A tyrosine on one strand of the target, a bacterial DUF1036 domain-containing protein, meets both helices of the starting minibinder. Nothing here has been assayed: the structures and all effects on binding are a model's predictions.

Target sequence: MLKFVNATTQDIWVSYMFYSPDVCSDEGGNWQAIGWYHMAPGGSTVPYANDLDDVHNRYWCYYAENADRSVVWAGPYSVYAPENGAAFNRCYQIGDTASRIIGMRLFDVGDNDNFTMTLTR

Starting binder: QEELDEEEMFEEVVEEMKEMIENGEDDDDDADLYEFMLSMIEMIPNSEIKEKVKEKAREMLEER

Computed backbone of the complex, before any changes:
């Protein structure tokens, strides 16, 4: 499973992305982005409950922000996501003009079947 | 300045690509790894940085 832990004093919204060429072929860009998941201060979420090895790729991405975006966990990989925190599950290249751009950051789950990302700040 | 933000993005992506190369198995095909890297590099919005990262990734694979 992939778990996020909110070790901050703020509400955090997280989205993640994984390599998914069978679901998101070349036309979808081979990556699948899913969100948003809300965490109260000190809370956690398990957005991907299956064995991480089922993805057959150790490199994943995520993005996180607090309510006013004064704190973000971001990187260089731009994807579209709903502005109002609505749930989404899409291939990253299949865009929506009602969305905003977020910058995903890479992380490596290694050979682990389970991984915990702890957000601090 | 905008150049500093672009330089920081370039350095971050290059370091990530370097780690992917280092984590690869001995029998990994360089072309397959490069295609995987391209799937991520295509998400970079700045076309100049995108092209610089592609060239650097190819150079790093040739040195492997």

That tyrosine is the target's Y77. The binder's first helix runs past target P76, Y77, L106 and Y59, while its second covers W31 and reaches S78. Every edit is in the binder, and each round is compared with the template, the best design so far.

Round 1 makes E2Q, E3L and L4P in the N-terminal tail, which has no steady target contact, and E16D in the first helix, where glutamate hydrogen-bonds to target Y77 and touches L106. The design ranks better and becomes the template, carrying all four edits forward. Q2 now meets target Y63 and pairs backbones with G103, L3 lies against I101 and G103, and P4 against G75. Binder D16 keeps its hydrogen bond and also rests on the Y77 side chain. No edit can take the credit alone.

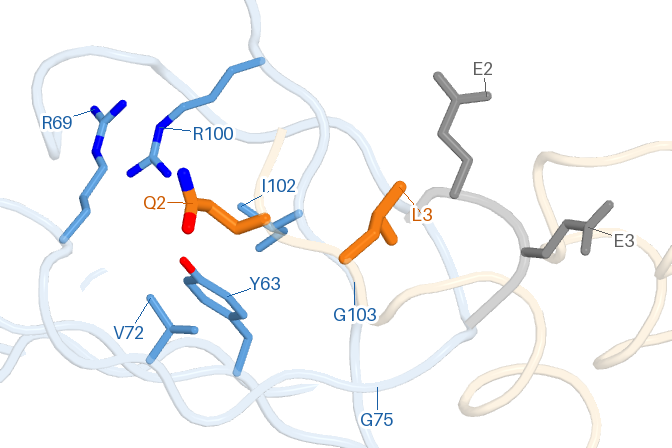
E2Q and E3L near target Y63, I102 and G103, with old side chains gray, new ones orange and target residues blue. These views use one predicted model apiece and draw its polar contacts as dashes; the description keeps to bonds found in a majority of the models.

Round 2 combines Q2W, P4W, V13F and N23L. Q2 and P4 make the tail contacts just described, V13 sits on target P76 and Y77, and N23 touches R58 and hydrogen-bonds to Y59 and D108. The modelled interface deteriorates sharply. W2 moves to target V72 and I102, W4 only grazes the surface, F13 loses P76, and L23 retains just Y59. Added bulk and lost hydrogen bonds are both plausible causes.

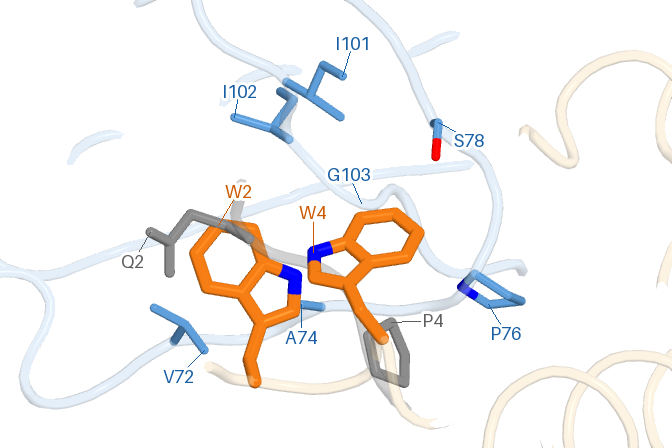
Q2W and P4W near target V72, P76, I102 and G103.

Round 3 tries L3T, replacing the leucine against target I101 and G103. The ranking is essentially unchanged. T3 finds no steady partner, and binder Q2 and P4 lose contacts too, which suggests that the tail's grip contributes little.

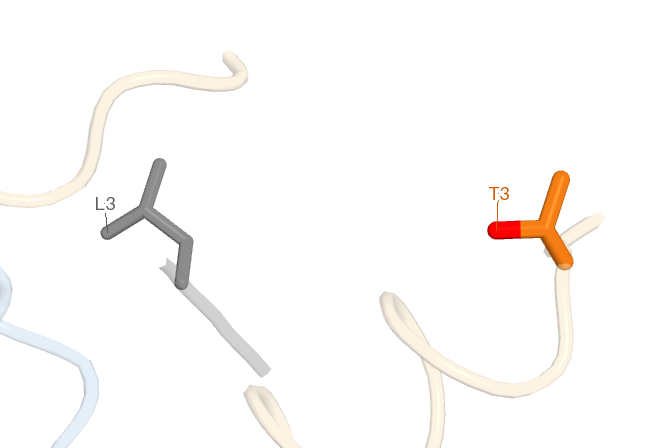
L3T, with no target residue near enough to draw.

Round 4 makes E19Y in the first helix, where glutamate sits near the like charge of target D108. The calculation has no clear preference. The tyrosine lies against target Y59 and D108 and hydrogen-bonds to the latter, but binder N23 loses its own bonds to both. One set of contacts may simply replace another.

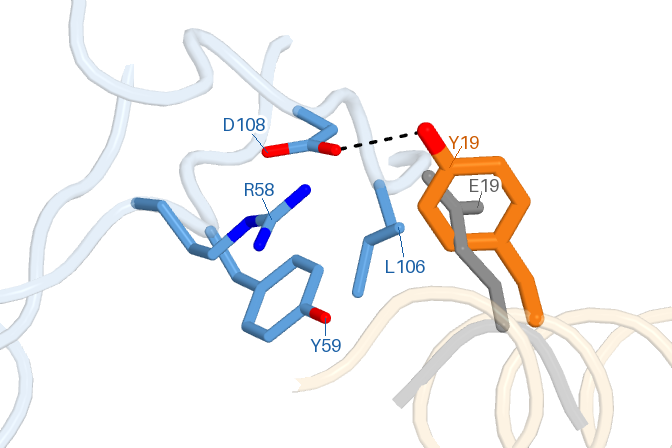
E19Y beside target R58, Y59, L106 and D108.

Round 5 tests V13L, enlarging the valine that rests on target P76 and Y77. It ranks far worse. Leucine touches the same residues, while binder M43 loses a hydrogen bond to target S78 and Q2 leaves Y63. The longer side chain probably props the helix away from the surface, disturbing contacts elsewhere.

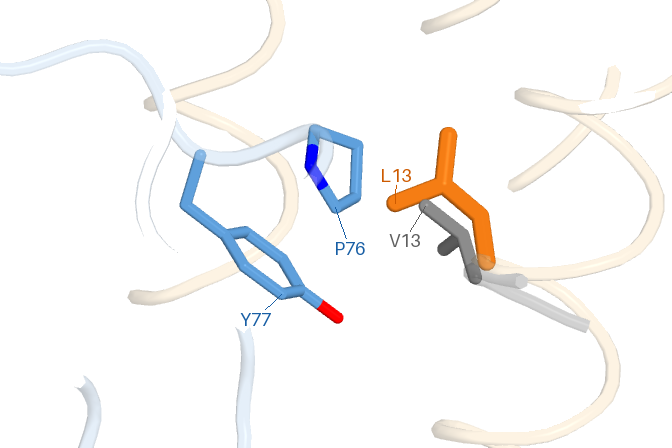
V13L against target P76 and Y77.

Round 6 introduces M40E in the second helix, where methionine lies among target W31, Y77 and L106. The calculation strongly disfavors it, and the binder can no longer be placed reliably. The likely cost is burying a carboxylate among hydrophobic side chains that cannot replace its water.

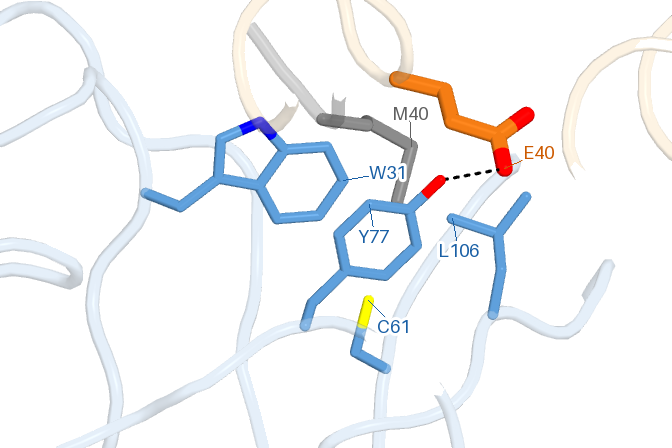
M40E among target W31, C61, Y77 and L106.

Round 7 joins Q2N and L3T, in the tail along target Y63, I101 and G103, with M43Y and I44R. M43 nestles among target M17, W31, Y77 and Y92 and bonds to S78 through its backbone, while I44 skims P76. The design ranks much worse. The pose shifts, Y43 lies instead against target S78, Y80 and Q93, and the other new residues make little or no contact. Vacating the methionine's hydrophobic niche is a likely cause, though it is not tested alone.

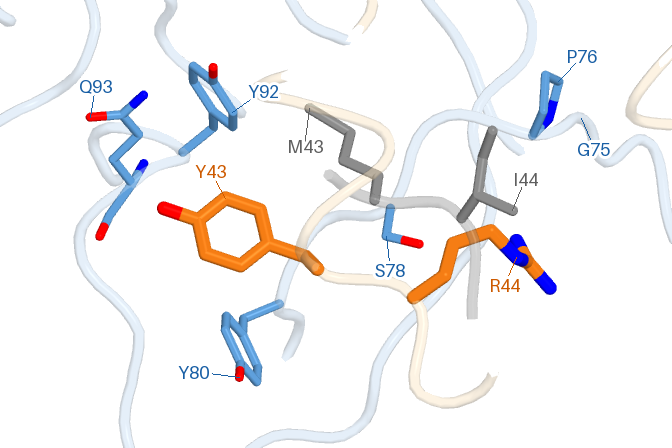
M43Y and I44R near target P76, S78, Y80, Y92 and Q93.

Round 8 brings E19V, F36L, E42R and I44Y. E19 neighbors target D108, F36 spans target Y19, W31, N57 and Y59, E42 has a backbone hydrogen bond with Y92, and I44 brushes P76. The modelled interface deteriorates badly. L36 retains only target Y59, R42 reaches D26, G29 and Q93, and V19 and Y44 make only faint contact. Losing the phenyl ring from an aromatic patch could explain the drop, but the other edits may share the blame.

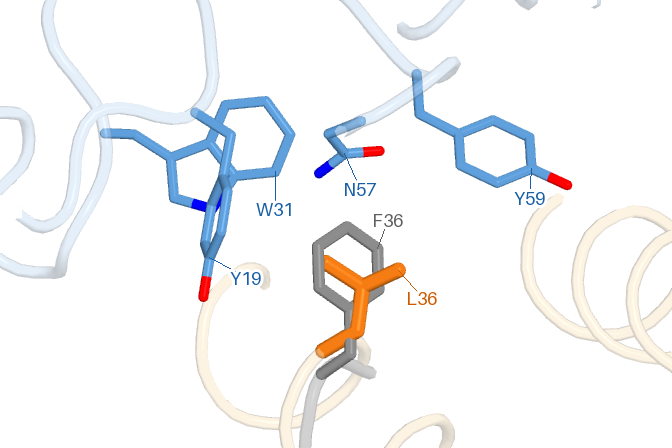
F36L facing target Y19, W31, N57 and Y59.

Round 9 puts a charge in the tail with L3K, again replacing the leucine on target I101 and G103. The design ranks level with the template. Lysine makes no steady contact and its neighbors loosen, as with threonine, so this leucine appears dispensable.

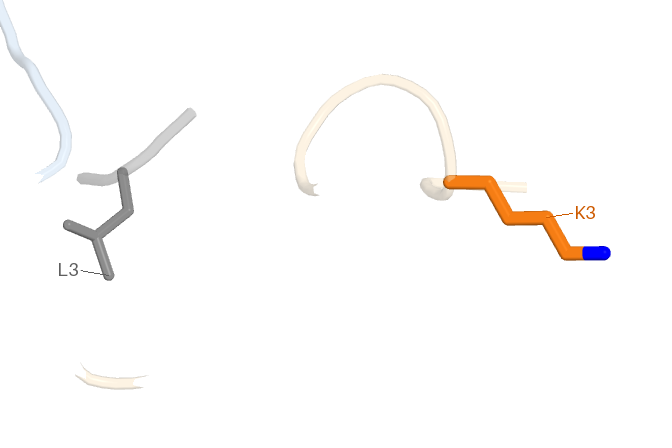
L3K, with no target residue within drawing range.

Round 10 groups M9N, E19R, M20F and S39D. M9 touches target P76, E19 is near D108, M20 rests on Y59, and S39 hydrogen-bonds to W31. The ranking scarcely moves. N9 keeps target P76, R19 meets Y59 and D108, F20 adds L106, and D39 bonds to both N30 and W31, while the tail loses contacts. These positions seem tolerant, although gains and losses could be cancelling.

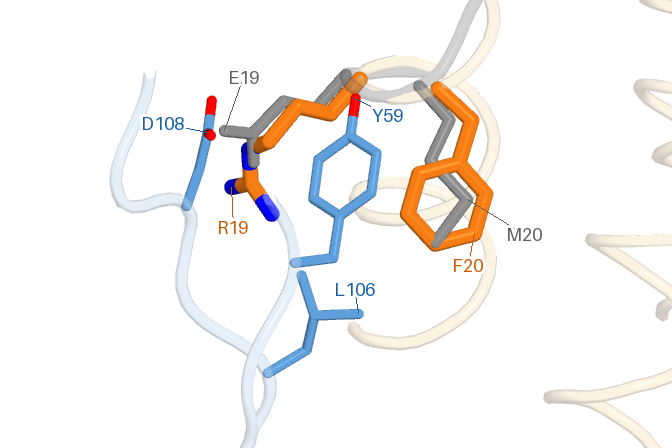
E19R and M20F beside target Y59, L106 and D108.

Round 11 makes Q2M, replacing the glutamine that touches target Y63 and pairs with the G103 backbone. The calculation neither favors nor disfavors it. M2 has no steady contact, and binder L3 and P4 slip from target G103 and G75, further evidence that the tail's hold is optional.

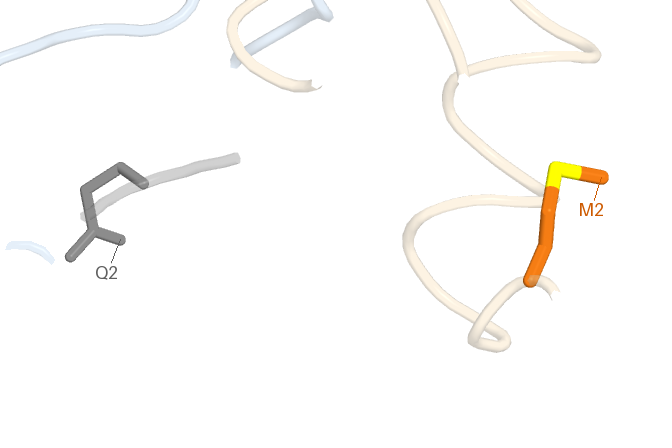
Q2M, with no target residue close enough to show.

Round 12 tries P45L in the loop after the second helix, where proline rests on target S78. The design ranks far worse, with no dependable placement on the target. So modest a contact hardly explains the loss; proline's ring may hold the loop in a shape that positions binder M43.

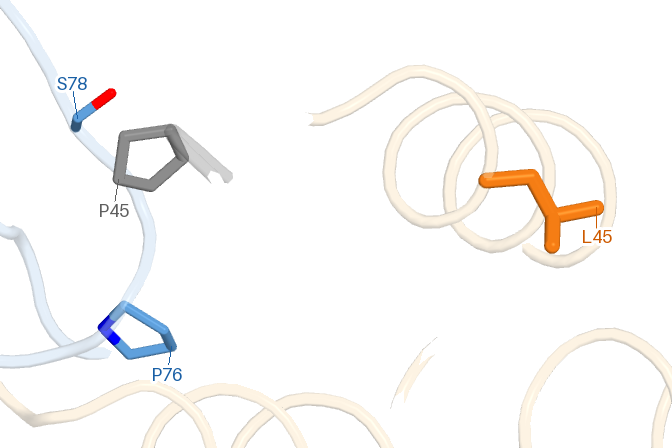
P45L, overlaid on the template's pose, near target P76 and S78.

Round 13 combines L3S, V13R, E19D and M20Y. The old residues face, in order, target I101 and G103, P76 and Y77, D108, and Y59. The variant is heavily disfavored, and its docking is too uncertain to yield contacts. A long, charged arginine where even leucine is poorly tolerated makes V13R the leading suspect, though it is not isolated.

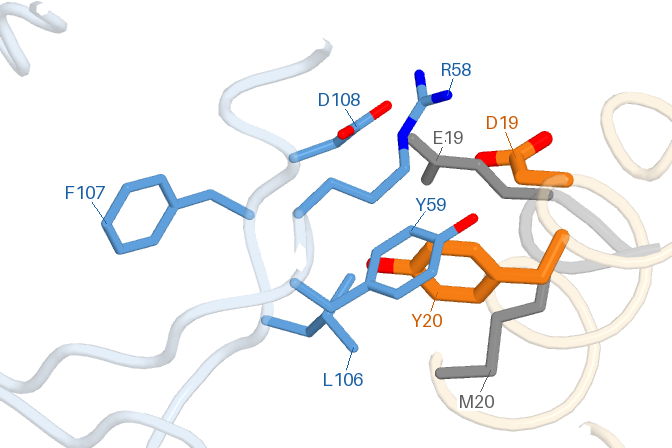
M20Y and E19D, overlaid on the template's pose, near target R58, Y59, L106 and D108.

Round 14 makes V13A, trimming the valine on target P76 and Y77. The modelled interface improves, and this design becomes the template. Alanine touches only P76, but binder P4 gains target A74 and I44 regains Y77. Taken with V13L, this suggests a tight spot where a small side chain lets the binder settle closer. Alanine's greater liking for helices may also help.

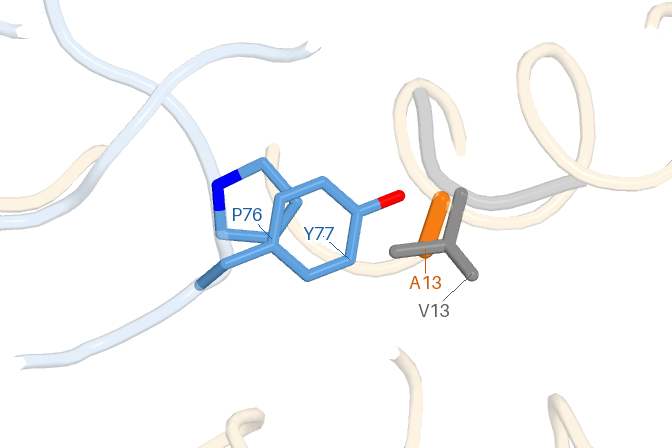
V13A against target P76 and Y77.

Round 15 tests E19M, removing the negative charge near target D108. The design ranks on a par with the template. Methionine lies against target Y59 and D108, and the tail shifts toward I101. As with tyrosine, relieving the apparent repulsion brings no net benefit, perhaps because water already screens it.

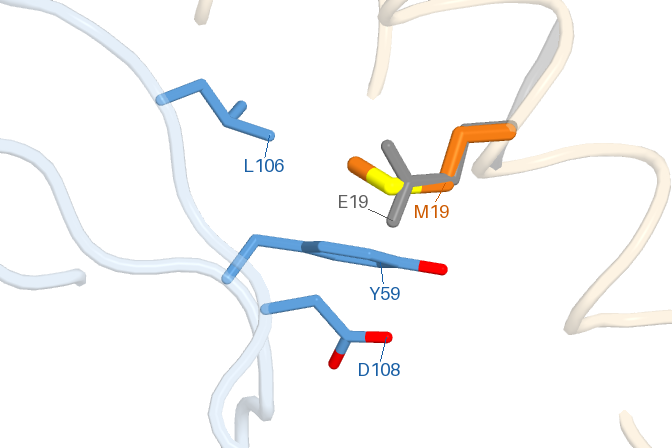
E19M beside target Y59, L106 and D108.

Round 16 makes E12G, E19L, M40Q and E42Q. E12 touches target P76 and forms a salt bridge with R105, E19 neighbors D108, M40 sits among W31, Y77 and L106, and E42 grazes Y92. The result ranks much worse. G12 loses the salt bridge, and Q40 abandons target Y77 and L106 for Y59 and N57, keeping W31. L19 touches target Y59, and Q42 meets N30 and W31. A polar residue at 40 echoes M40E, but glycine may also destabilize the first helix.

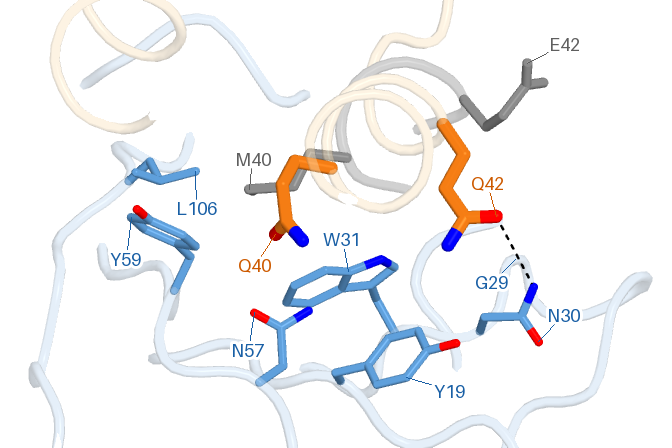
M40Q and E42Q near target N30, W31, N57, Y59 and L106.

Round 17 combines Q2E, M20I, M40L and P45L. In this template Q2 touches target Y63, R69 and R100 and bonds to R100 and G103; M20 rests on Y59, M40 on W31, Y77 and L106, and P45 on S78. The calculation strongly disfavors the set and finds no trustworthy pose. P45L did as much alone in round 12, so little can be learned about the other edits.

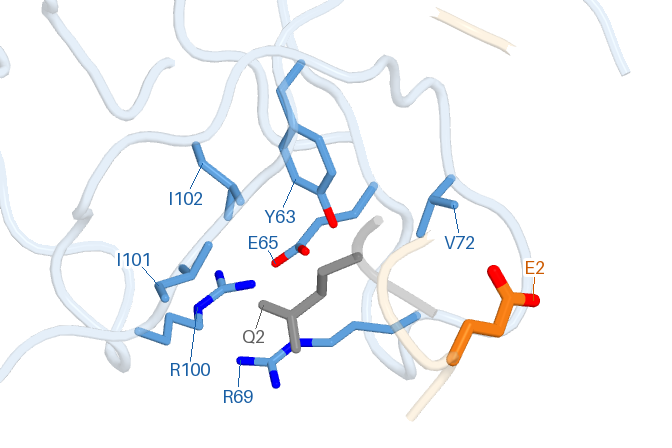
Q2E, overlaid on the template's pose, near target Y63, E65, R69 and R100.

Round 18 applies P45L alone to the A13 template, again removing the proline on target S78. Once more the design ranks far worse and cannot be positioned with confidence. Alanine at 13 evidently does not make up for the proline's presumed shaping of the loop.

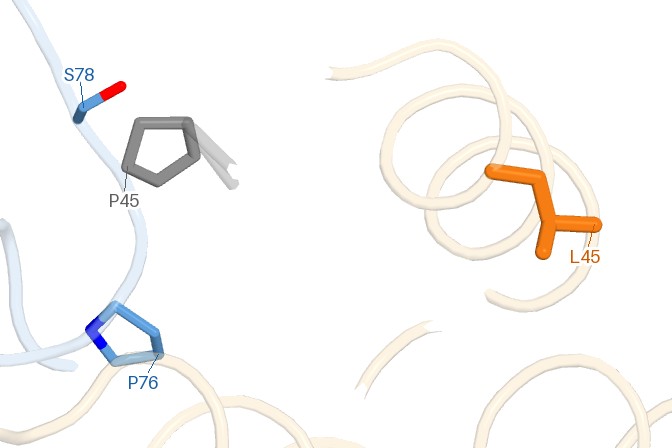
P45L, overlaid on the A13 template's pose, beside target P76 and S78.

Round 19 makes E12R, D16E, E42A and P45Q. E12 touches target P76 and pairs with R105, D16 bonds to Y77 and touches L106, E42 skims Y92, and P45 rests on S78. The modelled interface deteriorates severely, leaving no reliable pose. Losing the proline may be enough, and arginine at 12 would also face the like charge of target R105.

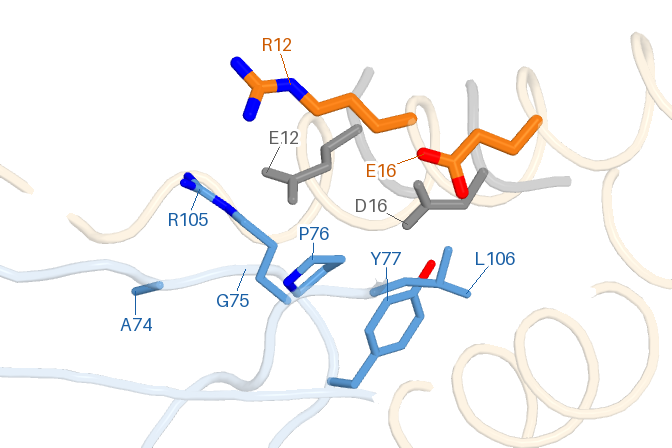
D16E and E12R, overlaid on the template's pose, near target P76, Y77, R105 and L106.

The best design is that of round 14, carrying E2Q, E3L, L4P, V13A and E16D. It ranks better than the start, and its interface is predicted with confidence.

Final binder: QQLPDEEEMFEEAVEDMKEMIENGEDDDDDADLYEFMLSMIEMIPNSEIKEKVKEKAREMLEER

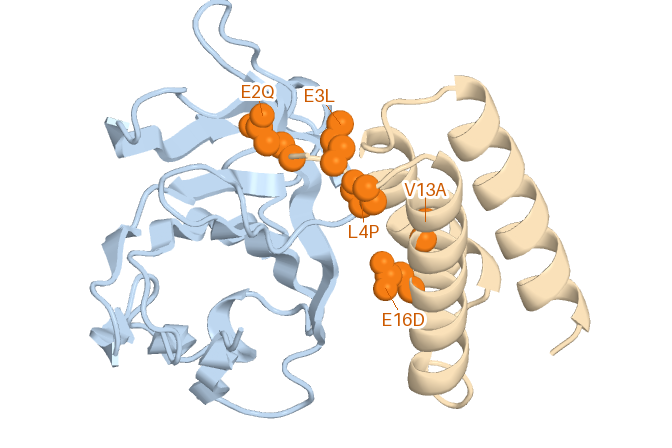
The final complex, with the target pale blue, the binder pale orange and side chains that differ from the start as orange spheres.

The predictions favor a binder with a small side chain at 13 over target P76, a hydrophobic methionine at 40 among W31, Y77 and L106, and proline at 45 beside S78. Single edits support these choices. On the weaker evidence of grouped edits, they also favor binder F36 on the aromatic patch of target Y19, W31 and Y59, and M43 between M17, W31, Y77 and Y92. The same caution applies to the polar contacts: an acid at 12 for target R105, aspartate at 16 for Y77, and asparagine at 23 for Y59 and D108. Binder positions 2, 3 and 19 tolerate varied side chains, with no predicted gain from any single edit tried there. The changes to avoid are added bulk at 13, negative charge and probably other polar groups at 40, and loss of the proline at 45.